Mutations in a minibinder against an Erwiniaceae toxin

The target was a toxin from Erwiniaceae, possibly a single domain of it: MKRTIIVQPEAQEDLSDIWIYGYRNFGEDQANLYNLKFDKIFSRLVSNELGRRRYEIGNKVFSIPCGQHVIYYKTEINDIFIGRILHHSQDTAAFIFDNQLF

The starting binder was: SYEEKYRETLRLLGILAEVDDPKLRAEVEEAARRYREAKERAERAGIPFDIRAQDREVRFRLLRVAIKIERSPKATPEQKRAGRELLELVR

Backbone model:
Amino acid sequence: MKRTIIVQPEAQEDLSDIWIYGYRNFGEDQANLYNLKFDKIFSRLVSNELGRRRYEIGNKVFSIPCGQHVIYYKTEINDIFIGRILHHSQDTAAFIFDNQLF
Amino acid sequence: SYEEKYRETLRLLGILAEVDDPKLRAEVEEAARRYREAKERAERAGIPFDIRAQDREVRFRLLRVAIKIERSPKATPEQKRAGRELLELVR
């Protein structure tokens, strides 16, 4: 059964920051190509279980790497909530607990 | 307020639409058109218009034109300031 991808406000801001960084440092083509990686992963999550469970963060919380970032999401019956997209070097606990995403 | 944010966003887009770069100007005009259409859809649905919550694609178009203006050698200092202000509204 297909689920709907819902990119939450904090994840939308994360994607924006990622695109801005890419544009400023590498140009529009590279920023767009990098951001397409996230869209491709989101599409695959609709019908596939691809990510690693993250029980320590919360029930039904998963992570999946994408480029230099990690996508954190929660699965529900009809929806996939993209909660955060953090650089792999960031402190996950500090970013996740502050947002009440899960 | 959402209405104040809407009016300010249109004001800033109007400033950006004067950029001396036909391709970038077209992108600004398209973003403005899409932004007005999103507002109209929210009004018809009877819900408050919040671009960050309501229309991800339109928000991203606004973000892109703001950044491209900021980096454009053809944009005036006033246009670059307007681009930075727009970025803060839609981020």
């Amino acid at each position: 059964m297909k689920r709907t991808i819902i990119v939450q406000p904090e994840a939308q801001e994360d994607l924006s920051d990622i695109w801005i960084y890419g544009y400023r440092n590498f140009g529009e083509d590279q920023a767009n190509l990098y951001n397409l990686k996230f869209d491709k992963i989101f599409s695959r999550l609709v019908s596939n279980e691809l990510g690693r469970r993250r029980y320590e963060i919360g029930n039904k919380v998963f992570s999946i790497p994408c480029g230099q970032h990690v996508i954190y999401y929660k699965t529900e019956i009809n929806d996939i909530f993209i909660g955060r997209i953090l650089h792999h070097s960031q402190d996950t606990a500090a970013f996740i607990f502050d947002n009440q995403l899960f | 307020s959402y209405e104040e944010k809407y009016r300010e966003t249109l004001r800033l887009l109007g400033i950006l639409a004067e950029v001396d770069d036909p391709k970038l100007r077209a992108e600004v005009e398209e973003a403005a058109r899409r932004y007005r259409e999103a507002k109209e859809r929210a009004e018809r649905a009877g819900i408050p218009f919040d671009i960050r919550a309501q229309d991800r694609e339109v928000r991203f178009r606004l973000l892109r034109v703001a950044i491209k203006i900021e980096r454009s050698p053809k944009a005036t200092p006033e246009q670059k300031r307007a681009g930075r202000e727009l970025l803060e509204l839609v981020r």

All structures and outcomes described here were computed with a structural model, so they are plausible predictions that no experiment has checked.

The first round changed binder Glu70 to Ile, on helix 3, where the glutamate formed a salt bridge with target Arg24. The predicted effect was negative. The variant could not be placed reliably on the target, probably because a hydrocarbon side chain offered the arginine no counter-charge.

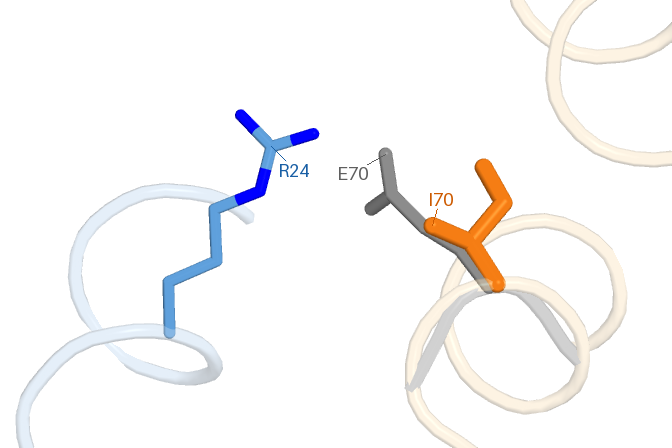
Glu70 to Ile beside target Arg24, overlaid on the earlier pose, with the old side chain gray, the new one orange and the target blue. Each close-up shows one of several predicted models, with close polar atoms joined by dashes; only those that persist from model to model count as bonds in the text.

Round 2 returned to the start, still the template as the best design so far, and changed the same bridging Glu70 to Lys. Predicted binding was weaker, again without a trustworthy pose. Lysine would both break the bridge and set a positive charge against target Arg24.

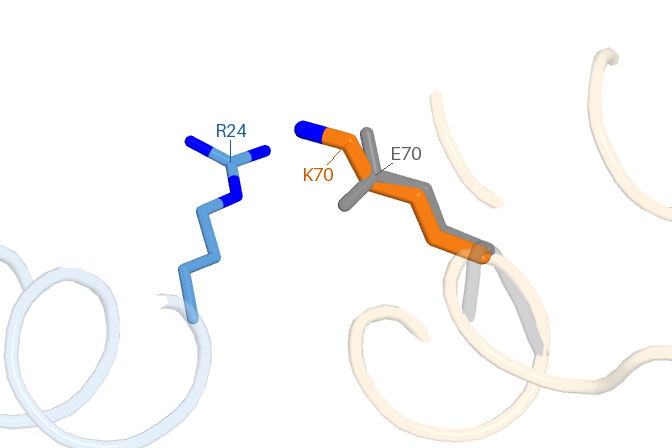
Glu70 to Lys near target Arg24, overlaid on the earlier pose.

Round 3 tried Leu63 to Asp, at a helix 3 position that rested against target Ser16, Trp19 and Ile20. The mutation weakened predicted binding and left the docking uncertain. Burying a carboxylate on that largely hydrophobic patch was likely costly.

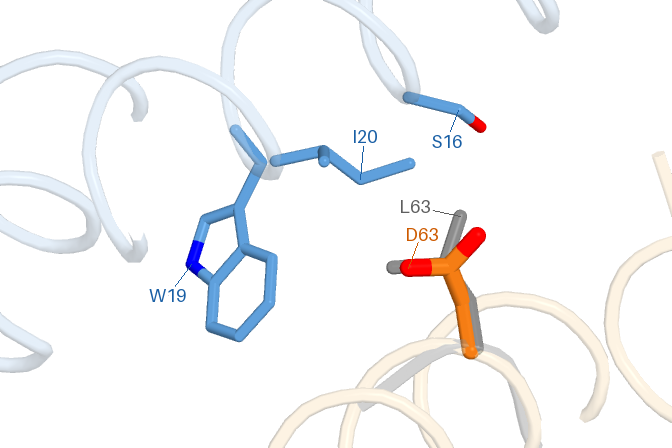
Leu63 to Asp with target Ser16, Trp19 and Ile20, overlaid on the earlier pose.

Round 4 paired Phe60 to Ala with Lys68 to Phe, both on helix 3. Phe60 had leaned on target Trp19, while Lys68 lay against target Tyr23 and formed a salt bridge with Glu28. Their joint predicted effect was negative. No dependable pose emerged, and either mutation could have been responsible.

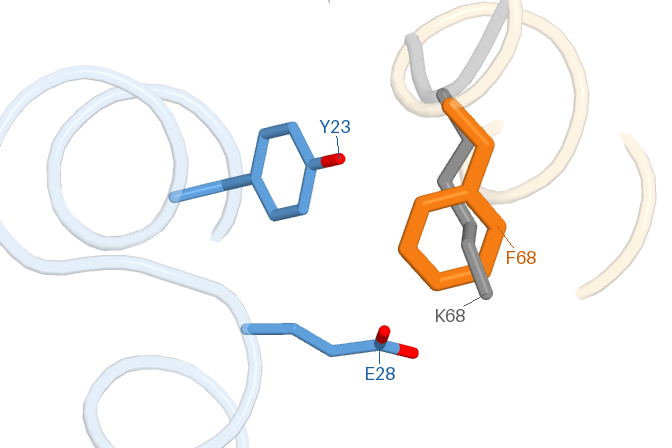
Lys68 to Phe with target Tyr23 and Glu28, overlaid on the earlier pose.

In round 5, Arg52 to His altered a binder loop residue that grazed target Gln12. Predicted binding was essentially unchanged, and the template stayed. Residue 52 gained a backbone hydrogen bond with Gln12, apparently of little value.

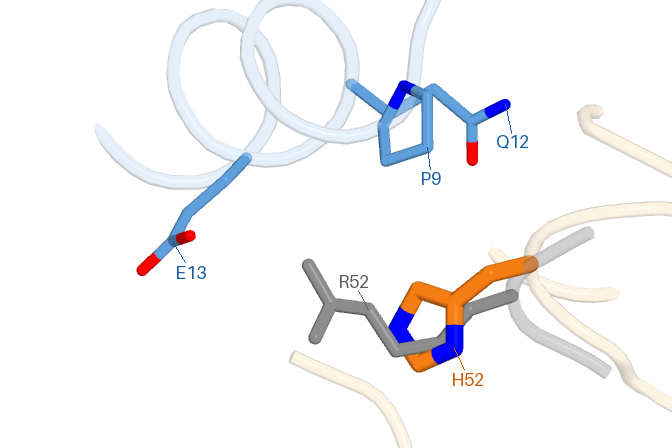
Arg52 to His near target Pro9, Gln12 and Glu13.

Round 6 revisited the leucine over target Ser16, Trp19 and Ile20, with Leu63 to Tyr. Binding was predicted to be weaker, and the placement was unreliable. Taken with the aspartate result, this suggested a site suited to a nonpolar side chain of moderate size.

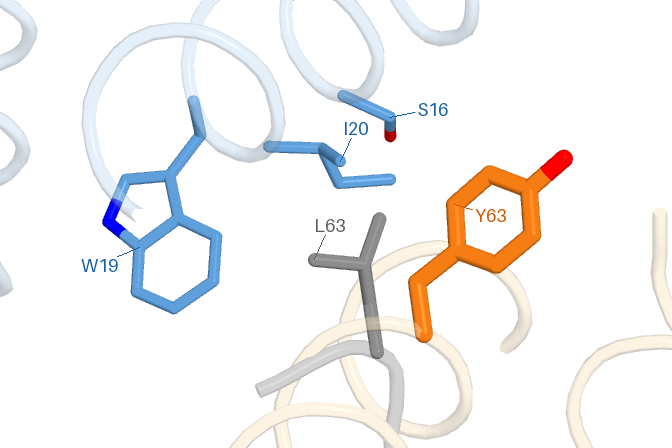
Leu63 to Tyr with target Ser16, Trp19 and Ile20.

Phe60 to Asp, in round 7, replaced the ring lying on target Trp19. The predicted effect was neutral, and the mutation was not kept. The aspartate only brushed target Ser16, so the aromatic contact seemed dispensable in this template.

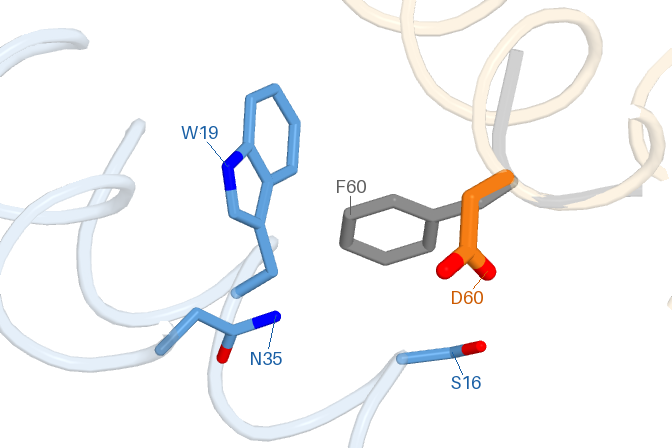
Phe60 to Asp with target Ser16, Trp19 and Asn35.

Round 8 changed Arg64 to Gly, removing another helix 3 side chain that lay against target Trp19. Predicted binding became much stronger, and this variant became the template. Gly64 made only glancing contact with target Trp19 and Tyr23, but its neighbors shifted. Binder Arg56 gained a hydrogen bond to target Asn35, and Phe60 settled against the same residue. Meanwhile Ile67, Lys68 and Arg71 lost their packing against target Trp19, Glu28 and Tyr23, respectively. Glycine usually destabilizes a helix, so the gain suggested that the arginine had crowded the tryptophan and kept the helix from seating well.

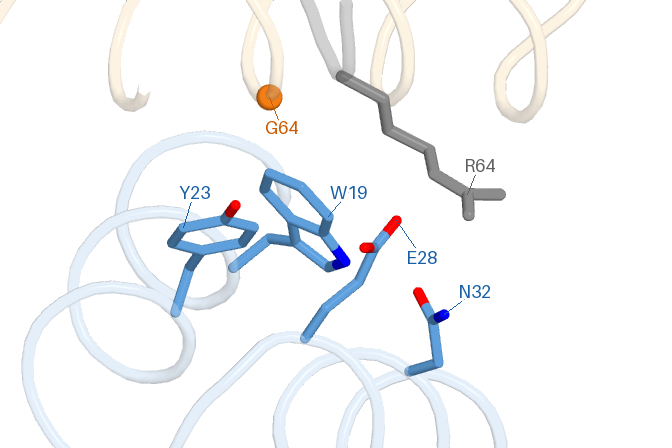
Arg64 to Gly with target Trp19, Tyr23, Glu28 and Asn32.

In round 9, Ile67 to Val shortened a helix 3 residue that now sat on target Ile20 and Tyr23. The predicted effect was strongly negative. Valine held only Tyr23, binder Leu63 also lost Ile20, and the hydrogen bond from Arg56 to target Asn35 disappeared. The position probably needed isoleucine's extra reach to keep this hydrophobic cluster together.

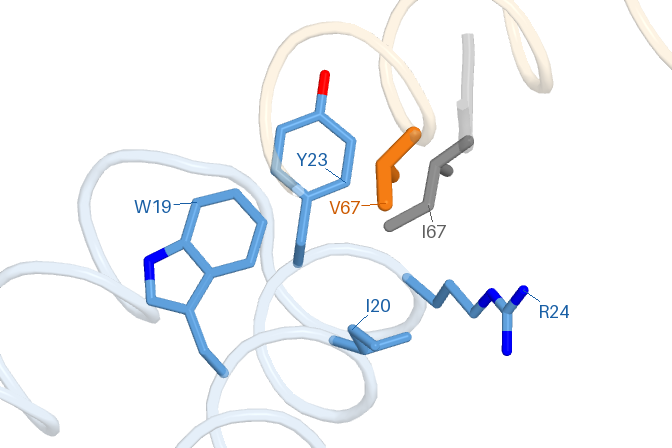
Ile67 to Val with target Trp19, Ile20, Tyr23 and Arg24.

Round 10 combined Arg59 to His with Arg91 to Tyr. Arg59, on helix 3, had hydrogen-bonded to target Gln12 and Ser16, and Arg91, at the binder's C terminus, had formed salt bridges with target Glu13 and Asp17. Predicted binding hardly moved, so neither was retained. His59 just reached Ser16, while Tyr91 lay across target Ser16, Asp17 and Ile20 and hydrogen-bonded to Asp17. That packing may have offset the lost polar contacts and a new approach of binder Glu27 to the like-charged target Glu28.

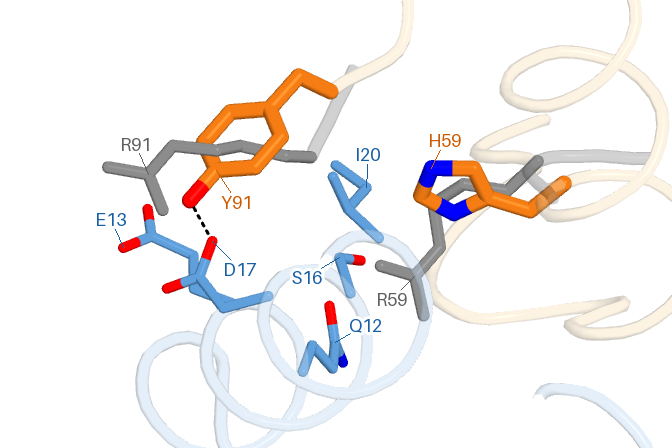
Arg91 to Tyr and Arg59 to His with target Gln12, Glu13, Ser16, Asp17 and Ile20.

Round 11 made Arg59 to Asn, again replacing the partner of target Gln12 and Ser16, along with Leu87 to Ile on helix 4, where the leucine contacted target Ile20. The predicted effect was positive, and both mutations joined Gly64 in the template. Asn59 skimmed Ser16, and Ile87 only grazed target Ile20 and Arg24. Binder Arg91 gained packing against target Glu13, while Phe60 drew away from Ser16. These contacts did not readily explain the gain, and neither mutation was tested alone.

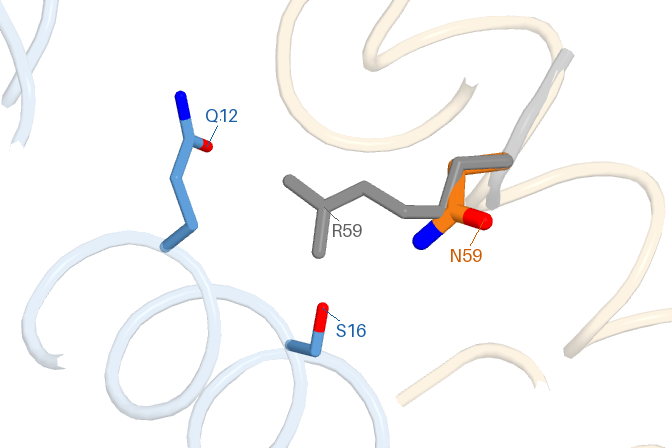
Arg59 to Asn with target Gln12 and Ser16.

Round 12 tested Lys68 to Gln, where the lysine rested on target Tyr23. There was no appreciable change in predicted binding, and lysine stayed. Glutamine scarcely reached the tyrosine, suggesting that this contact contributed little.

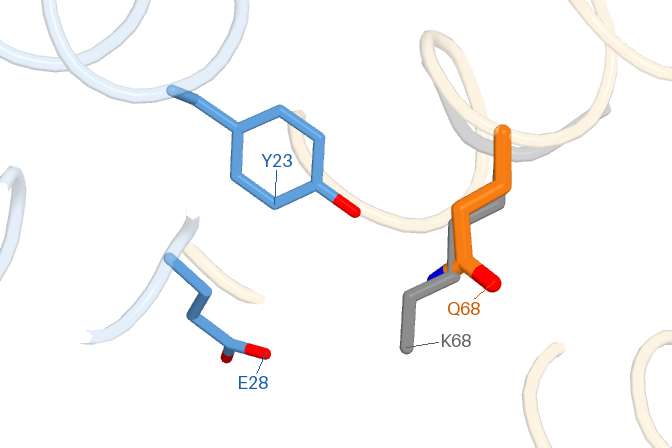
Lys68 to Gln with target Tyr23 and Glu28.

In round 13, Lys68 to Tyr and Glu70 to Lys replaced the contact with target Tyr23 and the salt bridge to target Arg24. Predicted binding was far weaker, with no credible docking. The charge reversal was a likely contributor, given round 2, although the tyrosine may have added to the loss.

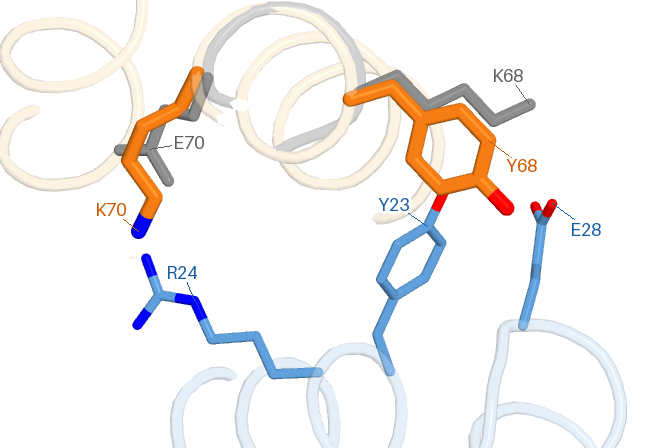
Lys68 to Tyr and Glu70 to Lys with target Tyr23, Arg24 and Glu28, overlaid on the earlier pose.

Round 14 brought together Phe60 to Met and Arg91 to Pro. Phe60 had touched target Trp19 and Asn35, while Arg91 bridged target Glu13 and Asp17 and made a backbone hydrogen bond with Ser16. The pair had a large negative predicted effect, and the pose became uncertain. Proline has neither a charge nor a backbone NH, so it may have released the binder's tail, but its share could not be separated from methionine's.

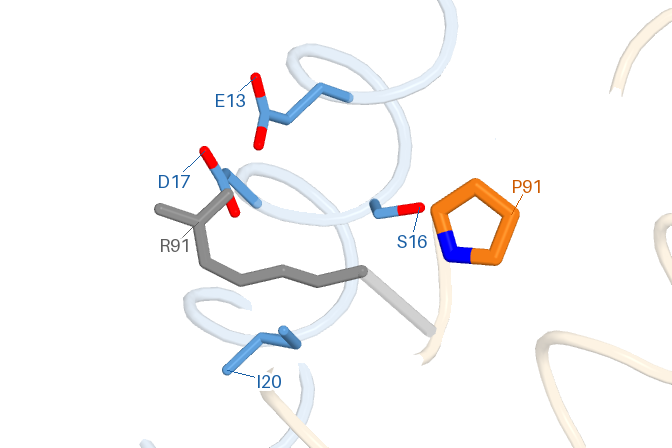
Arg91 to Pro with target Glu13, Ser16, Asp17 and Ile20, overlaid on the earlier pose.

Round 15 changed Arg52 to Tyr in the loop, where the arginine by now lay against target Gln12. Weaker binding was predicted. Tyrosine found no lasting contact with the target, and binder Arg91 lost its packing against target Glu13. Arginine and histidine had both reached Gln12, so staying in touch with it may have helped steady this end of the interface.

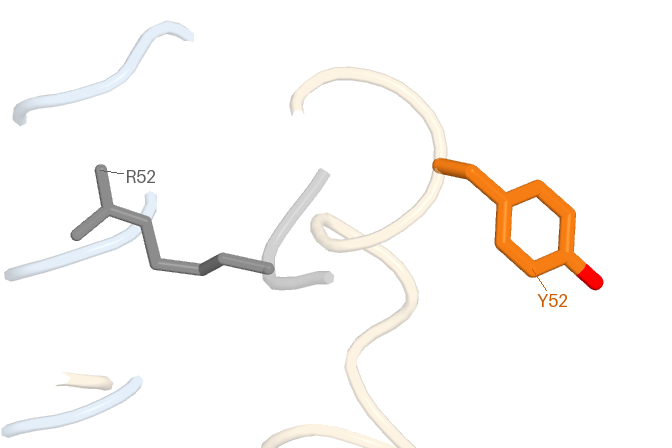
Arg52 to Tyr, with the old binder overlaid on the new pose and no target residue near enough to draw.

Round 16 combined Gly64 to Tyr, at the light contact with target Trp19 and Tyr23, and Arg91 to His, at the salt bridges to target Glu13 and Asp17. Predicted binding came out much weaker, and the binder had no well-defined placement. Restored bulk beside the tryptophan and a shorter, mostly neutral residue opposite the acids were both plausible causes.

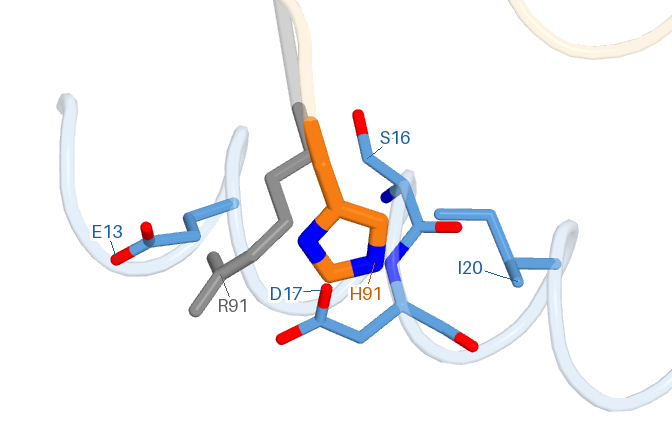
Arg91 to His with target Glu13, Ser16, Asp17 and Ile20, overlaid on the earlier pose.

Round 17 paired Ile67 to Leu with Val90 to Phe. In this template Ile67 contacted target Tyr23 and Arg24, and Val90, on helix 4, brushed target Ser16. The predicted effect was neutral, and the template stood. Leu67 spread across target Trp19, Ile20, Tyr23 and Arg24, Phe90 made a backbone hydrogen bond with Ser16, and binder Asn59 hydrogen-bonded to that serine too. Leucine seemed to supply the reach that valine lacked, though why the added contacts brought no gain was unclear.

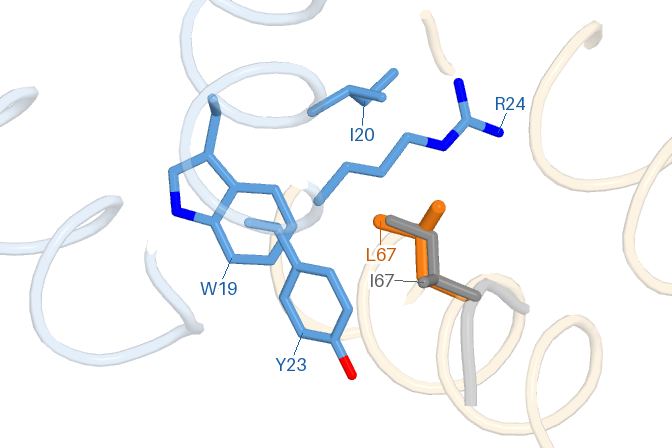
Ile67 to Leu with target Trp19, Ile20, Tyr23 and Arg24.

The best design overall came from round 11, carried Arg59 to Asn, Arg64 to Gly and Leu87 to Ile, and had a confidently modelled interface with much stronger predicted binding than the start: SYEEKYRETLRLLGILAEVDDPKLRAEVEEAARRYREAKERAERAGIPFDIRAQDREVNFRLLGVAIKIERSPKATPEQKRAGRELIELVR

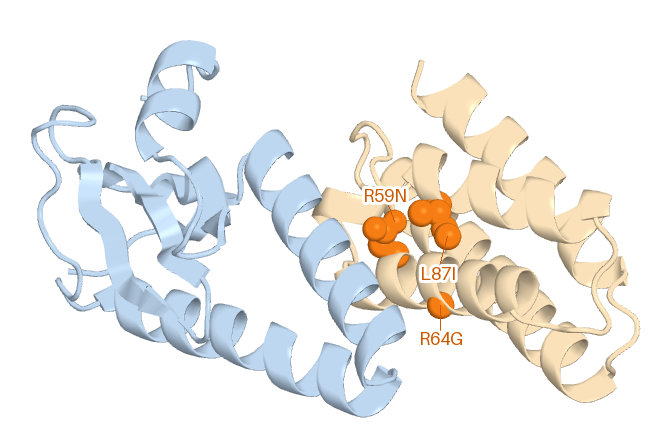
The final complex, with the target pale blue, the binder pale orange and side chains that differ from the start as orange spheres.

Against this target, the predictions favored a binder helix seated over Trp19, Ile20 and Tyr23. On the binder, that meant leucine at 63, an aliphatic residue larger than valine at 67, and glycine at 64, probably to leave room for the tryptophan. Complementary charges flanked this core: binder Glu70 faced target Arg24, Arg91 faced target Glu13 and Asp17, and Arg56, never varied, faced target Asp39. Asn59 and Ile87 were favored as a pair. Binder positions 52, 60 and 68 tolerated histidine, aspartate and glutamine, respectively, and 91 accepted tyrosine alongside His59.

The predictions disfavored losing the acid at 70, placing aspartate or tyrosine at 63, shortening 67, and putting tyrosine at 52. Bulk at 64, aromatic rings at 68, and proline or histidine at 91 also looked best avoided, though those substitutions were only tried alongside a second mutation.